User: A tryptophan on one of the target's loops stands out at this site, among tyrosines and lysines. The target is 60S ribosomal protein L22-A from Hanseniaspora, possibly a single domain of it.

Target sequence: MAPISARKQKITKTFFIDVSSPVENEIIDSADYVKFLVENIKVEGLKGNLGKAVSVKEENNVVTVVSTVKLSGKYLKYLTKKYLKRASLKEWIRFSSASKVNSYKLSFYQSEQDDVEEEIEEIDVE

Starting minibinder, 80 residues: GEEEEEEEEELLAMAKYYGEPDFVRVMREDEEEEEEIKRNGRYSKEQLKKMIASLKEYIKKNGAKKILIEYLIYLRKQLQ

How do they fit together?

Advisor: Every structure and binding effect described here is predicted by computation, not measured. The binder's first two helices meet the target's lysine-rich helix around Tyr75 and Tyr78. Its third and fourth helices surround that tryptophan, Trp92, and reach the target's Phe108 and Tyr109. Each trial mutates the template, the best binder so far.

User: Summarise the binding consequence of p.Glu34Met/p.Tyr43Phe/p.Tyr71Arg.

Advisor: Reduced binding is predicted, so the template stays. In the binder's fourth helix, Tyr71 lies against the target's Trp92, Phe108 and Tyr109, whereas arginine only grazes Tyr109 and Gln110. Met34 trades a salt bridge to target Lys77 for contact with Tyr109, and Phe43 finds no steady partner. Losing a ring from that aromatic cluster is a plausible cause.

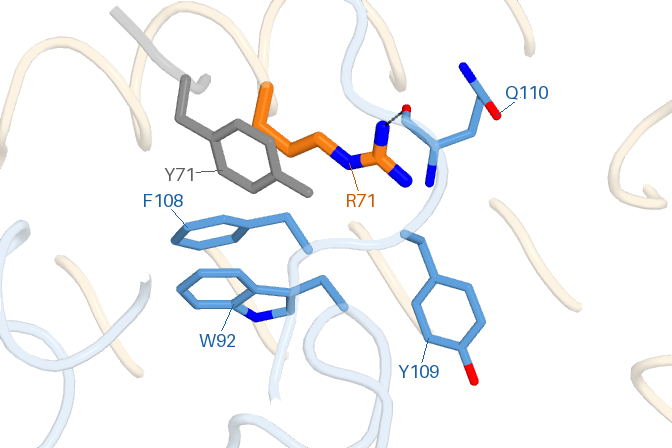
The site of p.Tyr71Arg beside target Trp92, Phe108 and Tyr109, with the old side chain gray, the new one orange and target residues blue. Dashes in these pictures mark polar contacts in a single prediction; some don't hold up in repeat predictions, and the text doesn't count them.

User: Is p.Tyr43Phe/p.Gln47Met/p.Lys50Arg an improvement over the template?

Advisor: Yes, a predicted improvement, and all three mutations carry forward. The binder's loop residue 43 extends its contact from target Tyr109 to Gln110 and Ser111. In the third helix, Met47 reaches Tyr109 where glutamine had no steady contact, and Arg50 turns contact with target Glu91 into a salt bridge. Nonpolar cover for the ring and better charge pairing may both contribute.

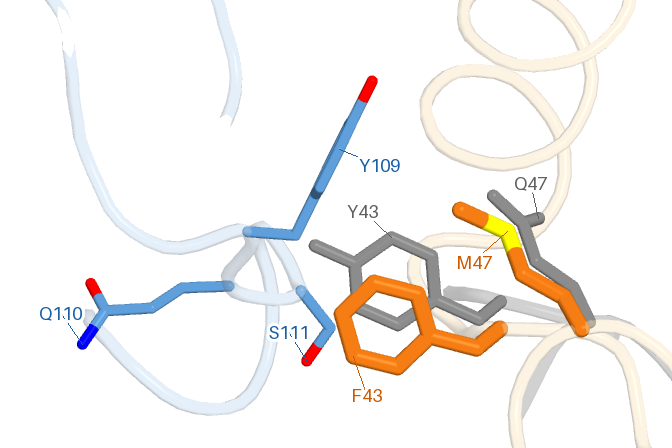
The sites of p.Tyr43Phe/p.Gln47Met with target Tyr109, Gln110 and Ser111.

User: Does p.Asp30Trp/p.Glu31His bind more tightly or more loosely?

Advisor: More loosely, by prediction, and it is dropped. Asp30, in the binder's second helix, forms salt bridges with target Lys77 and Lys81. Tryptophan rests against Tyr78, Lys81 and Lys90 but cannot balance the lysines' charge, which may be the cost. His31 loses glutamate's faint contact with target Lys74.

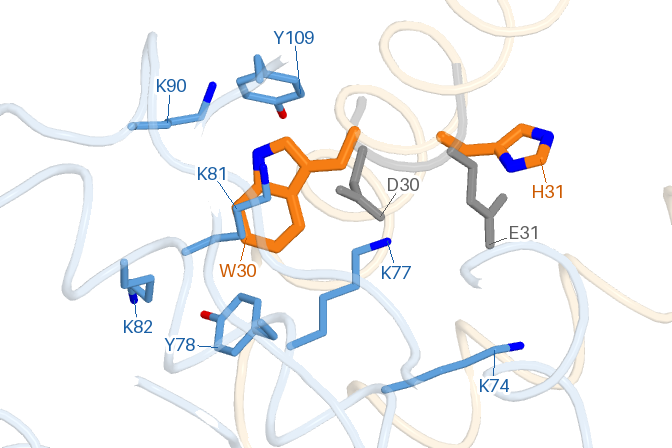
The sites of p.Asp30Trp/p.Glu31His near target Lys74, Lys77, Tyr78 and Lys81.

User: Evaluate p.Phe23Tyr/p.Asp30Ile/p.Leu55Met against the template.

Advisor: It probably underperforms, so the template stands. Binder Ile30 still touches target Lys77 and Lys81, but without salt bridges. Tyr23 keeps the target's Tyr75 and Tyr78 while losing Lys74, and Met55 meets Trp92 as leucine did. Salt bridges appearing elsewhere do not rescue the prediction, which again suggests that the charge at position 30 matters.

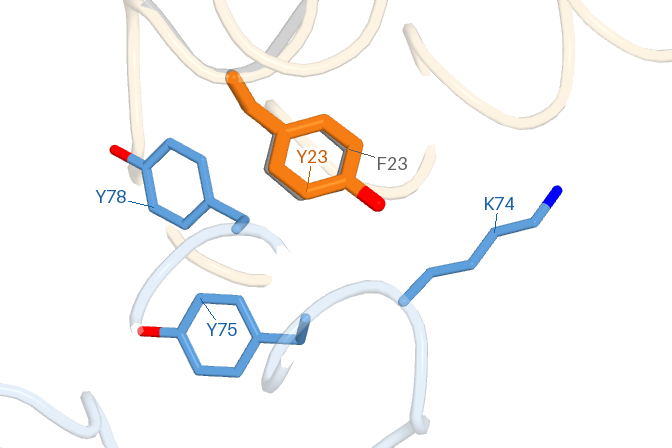
The site of p.Phe23Tyr with target Lys74, Tyr75 and Tyr78.

User: Is binding impaired by p.Leu11Tyr/p.Phe43Tyr/p.Gln78Met?

Advisor: Yes, it is predicted to be impaired, and none is kept. Binder Tyr11 makes fuller contact with target Lys74. Tyr43 loses Ser111 but hydrogen-bonds to the target's Asp114 and Gln110 backbone, while Met78 gives up a marginal contact with Asp114. The contacts do not clearly explain the decline, though new hydrogen bonds must repay the cost of shedding water.

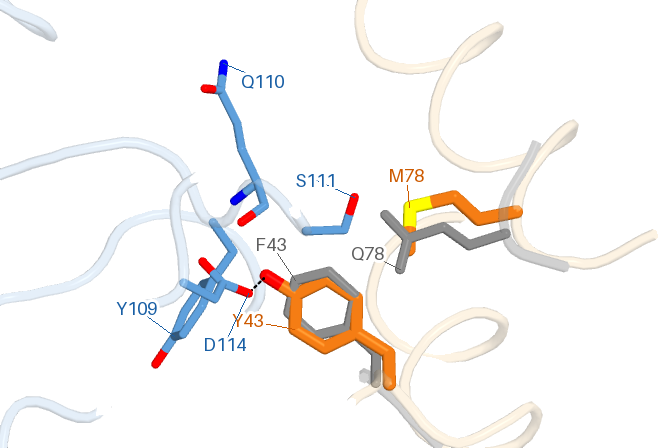
The sites of p.Phe43Tyr/p.Gln78Met with target Tyr109, Gln110, Ser111 and Asp114.

User: What is the binding consequence of p.Leu11Trp/p.Glu31Tyr?

Advisor: Enhanced binding is predicted, and both join the template. Trp11, in the binder's first helix, only brushes target Lys74, like leucine before it, and Tyr31 has no steady partner. Elsewhere, binder Glu7 and Asp22 gain salt bridges to target Lys74 and Lys82, while some other contacts vanish. Any benefit seems indirect, perhaps from how the helices settle.

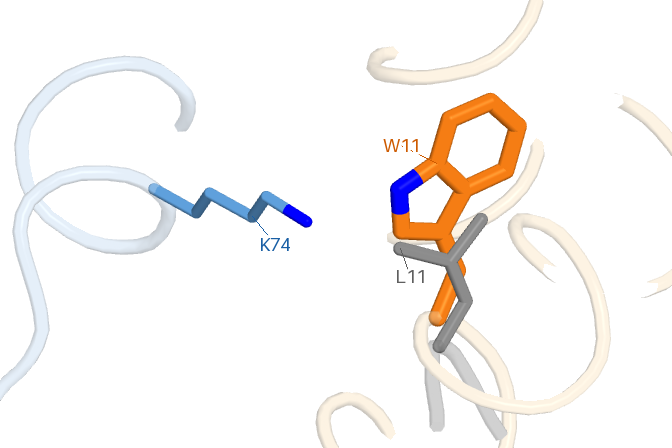
The site of p.Leu11Trp beside target Lys74.

User: Does p.Met27Asp/p.Glu29Trp improve on the template?

Advisor: No, it is a large predicted step backward and is discarded. In the template, binder Met27 rests on target Lys74 and Tyr78, and Glu29 skims Lys90. The variant has no reliable modelled placement, so its contacts are unknown. A short, charged aspartate may be a poor substitute for methionine against a ring, even with lysines nearby.

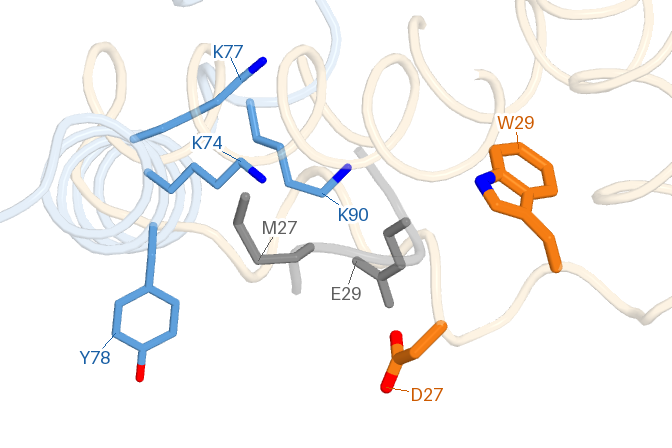
The p.Met27Asp/p.Glu29Trp variant laid onto the template's pose, with target Lys74, Tyr78 and Lys90.

User: Is binding tighter or looser with p.Ile37Glu/p.Gln78Glu?

Advisor: Looser, in the prediction, so neither stays. Binder residue 37 exchanges nonpolar contact with target Tyr109 for a salt bridge to Arg94. Residue 78 shifts its hydrogen bond from target Asp114 to Ser111. Uncovering the tyrosine, or placing an acid near Asp114, could outweigh the new pairing.

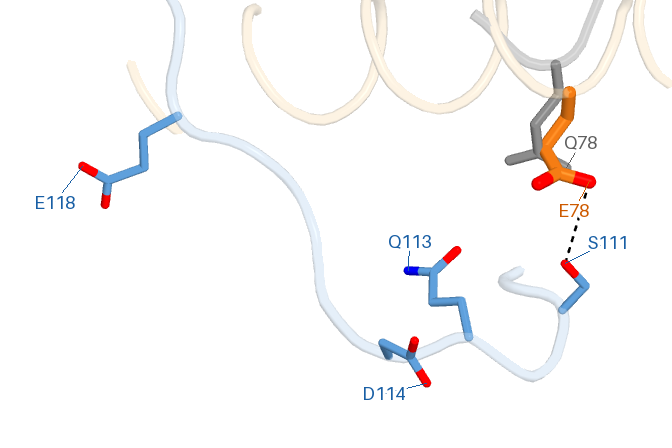
The site of p.Gln78Glu with target Ser111, Gln113, Asp114 and Glu118.

User: How does p.Glu34Gln/p.Tyr74Arg compare with the template?

Advisor: It is expected to underperform and is set aside. Binder Glu34, which in this template pairs with target Arg94, loses that salt bridge on becoming neutral. Tyr74, in the binder's fourth helix, lies on target Gln110 and hydrogen-bonds to Asp114 and the Ser111 backbone. Arginine holds none of these, despite its opposite charge to Asp114. Either loss could be responsible.

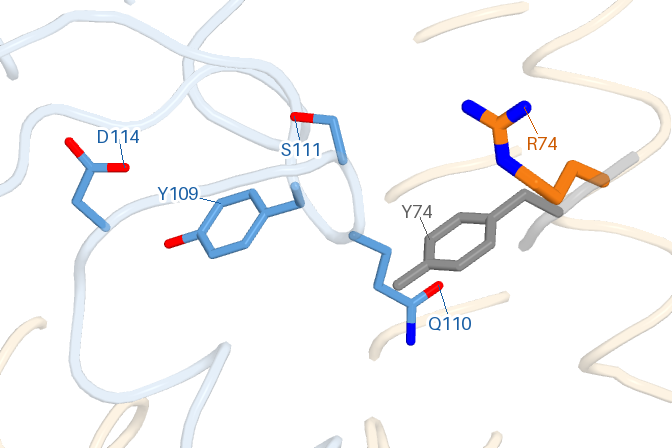
The site of p.Tyr74Arg with target Gln110, Ser111 and Asp114.

User: Does p.Tyr18Arg/p.Arg50Glu/p.Ile67Ala impair binding?

Advisor: Yes, severely in the prediction, and the template is unchanged. Binder Arg18 keeps target Tyr75 and finds the backbone at Lys42 and Lys70, but loses the tyrosine's hold on Leu71 and Ser72. Glu50 replaces the salt bridge to target Glu91 with a like charge, and Ala67 scarcely reaches target Asn25. The damage may be spread over all three sites.

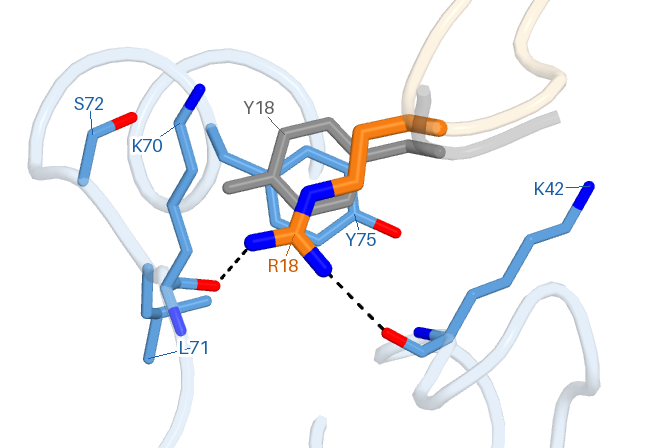
The site of p.Tyr18Arg with target Lys42, Lys70, Leu71, Ser72 and Tyr75.

User: Summarise what p.Glu32Arg/p.Ile67Val does to binding.

Advisor: It is predicted to enhance binding, and both enter the template. Val67, in the binder's fourth helix, keeps target Asn25 and adds Phe108, so the smaller branched side chain may fit better. Binder residue 32 has no steady target contact either way, though the salt bridge to target Lys90 moves from binder Glu33 to Glu29. The credit cannot be divided.

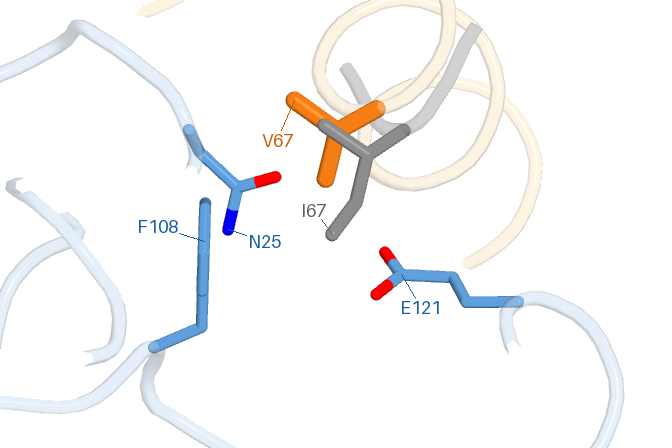
The site of p.Ile67Val with target Asn25, Phe108 and Glu121.

User: Is p.Trp11Met/p.Met47Lys/p.Leu68Lys an improvement?

Advisor: No, it is a major predicted setback and goes no further. Binder Leu68 nestles against target Ile27 and Trp92, whereas lysine merely brushes Asn25. Lys47 leaves target Tyr109 for a salt bridge with Glu91, and Met11 loses a faint contact with target Lys74. Replacing nonpolar packing with charges probably costs more than the salt bridge returns.

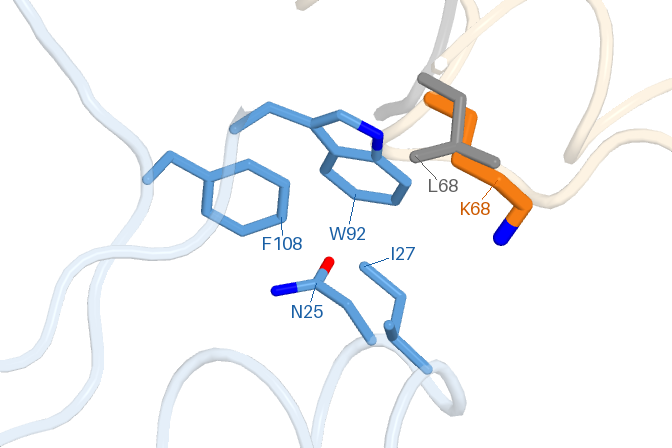
The site of p.Leu68Lys with target Asn25, Ile27, Trp92 and Phe108.

User: Does p.Phe43Ser/p.Glu70Leu tighten or loosen binding?

Advisor: It is predicted to loosen it greatly, so the template remains. Binder Phe43 spans target Tyr109, Gln110 and Ser111, while Glu70 hardly meets target Glu121. The variant cannot be placed with confidence. Serine is probably too small to replace the ring, although the leucine may also contribute.

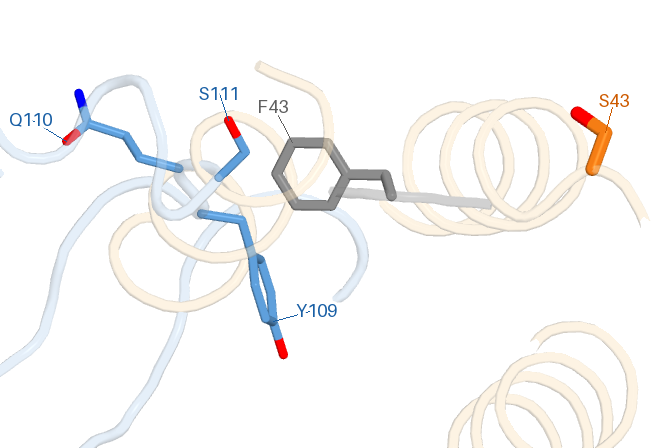
The p.Phe43Ser variant laid onto the template's pose, with target Tyr109, Gln110 and Ser111.

User: Evaluate p.Glu10Pro/p.Asp30Glu/p.Arg42Lys.

Advisor: It probably falls far short of the template and is not kept. No dependable binding arrangement emerges. In the template, binder Glu10 pairs with target Lys74, Asp30 pairs with Lys77 and Lys81, and Arg42 grazes Ser111. Proline removes a charge and can disrupt the first helix, making it a likelier culprit than the two conservative swaps.

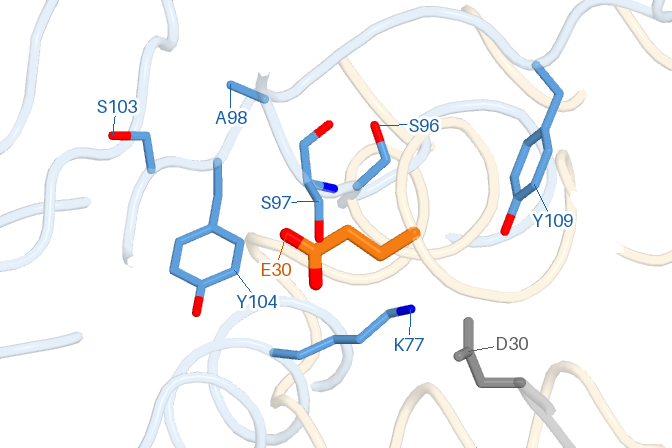
The p.Asp30Glu variant laid onto the template's pose, with target Lys77, Tyr104 and Tyr109.

User: Is binding impaired with p.Asp22Leu/p.Gly41Glu/p.Arg42Leu?

Advisor: Yes, heavily by prediction, and these loop mutations are left out. Binder Asp22 hydrogen-bonds to target Tyr78, Gly41 makes a backbone hydrogen bond with target Glu112, and Arg42 has only its light touch on Ser111. The variant's placement is too uncertain to read. Leucine's side chain cannot hydrogen-bond, and glutamate may restrict the loop while repelling Glu112.

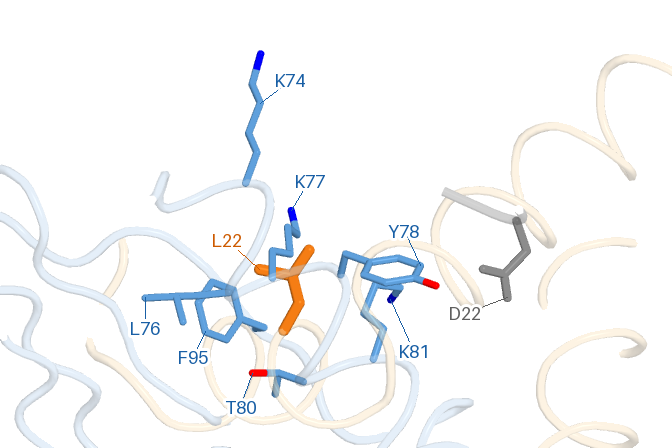
The p.Asp22Leu variant laid onto the template's pose, with target Lys77, Tyr78 and Lys81.

User: What does p.Glu7Ala/p.Ile73Glu mean for binding?

Advisor: Predicted binding is essentially unaltered, and the template is retained. Binder Ala7 gives up the salt bridge to target Lys74, and residue 73 has no steady target contact before or after. That bridge looks dispensable, perhaps because binder Glu10 pairs with the same lysine.

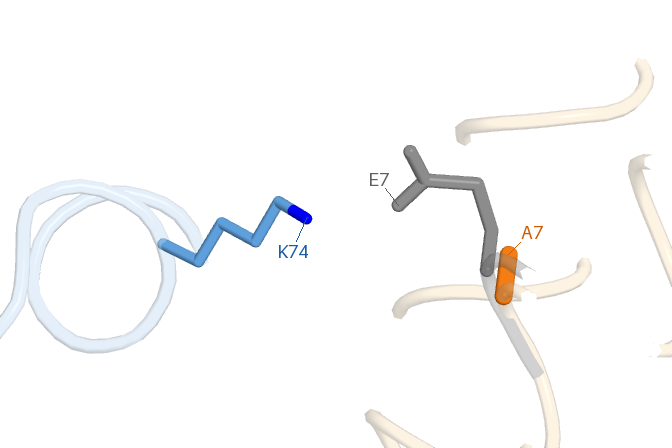
The site of p.Glu7Ala beside target Lys74.

User: Does p.Val67Tyr/p.Tyr71Leu improve binding?

Advisor: No, predicted binding drops sharply, and neither is adopted. Binder Tyr67 meets target Asn25 and Phe108 as valine does. Leu71 keeps target Trp92 and touches Gln110, but loses Phe108, Tyr109 and the hydrogen bond to the Tyr109 backbone. As with arginine earlier, losing the tyrosine is a likely cause, though the extra bulk at 67 may also matter.

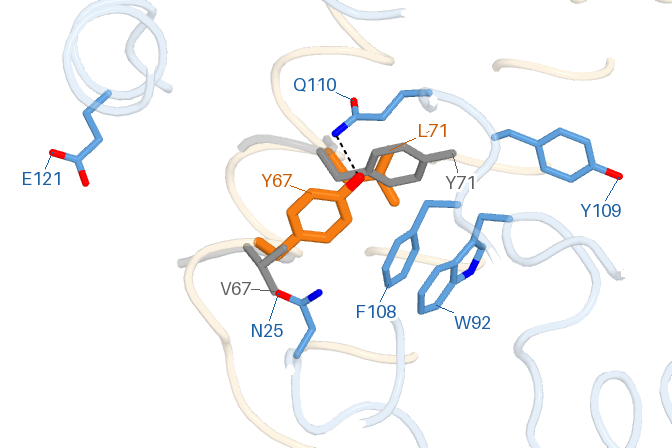
The sites of p.Tyr71Leu/p.Val67Tyr with target Asn25, Trp92, Phe108 and Tyr109.

User: Which design is best overall?

Advisor: The template carrying p.Leu11Trp/p.Glu31Tyr/p.Glu32Arg/p.Tyr43Phe/p.Gln47Met/p.Lys50Arg/p.Ile67Val. It is predicted to bind far better than the starting design, with a confidently modelled interface.

Final sequence: GEEEEEEEEEWLAMAKYYGEPDFVRVMREDYREEEEIKRNGRFSKEMLKRMIASLKEYIKKNGAKKVLIEYLIYLRKQLQ

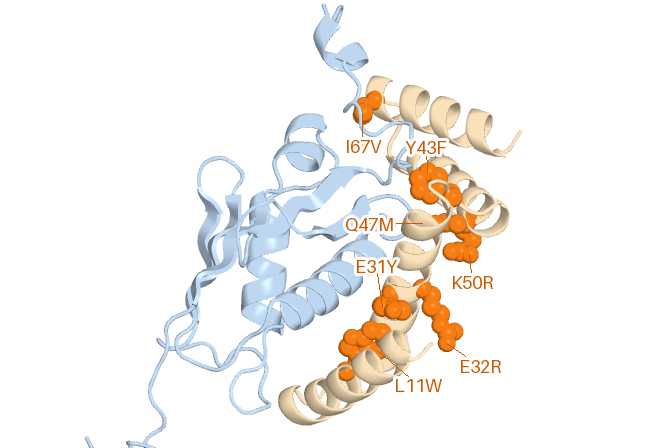
The whole final complex, with the target pale blue, the binder pale orange and side chains that differ from the start as orange spheres.

User: What does this target want from a binder?

Advisor: The predictions favor aromatic and nonpolar cover around the target's Trp92, Phe108 and Tyr109. On the binder, that means tyrosine at 71, leucine at 68, a compact valine at 67, phenylalanine at 43, methionine at 47 and isoleucine at 37. Binder Tyr74 and Gly41 add hydrogen bonds to the adjoining target loop.

Along the target's lysine-rich helix, they favor packing from binder Tyr18, Phe23 and Met27, with acidic side chains at 10, 22 and especially 30. Binder Glu34 and Arg50 complement target Arg94 and Glu91.

They disfavor charges at the nonpolar positions, removing the rings at 18, 43, 71 or 74, acids facing target acids, and proline in the first helix. Because the mutations come in groups, each single-position preference remains an inference.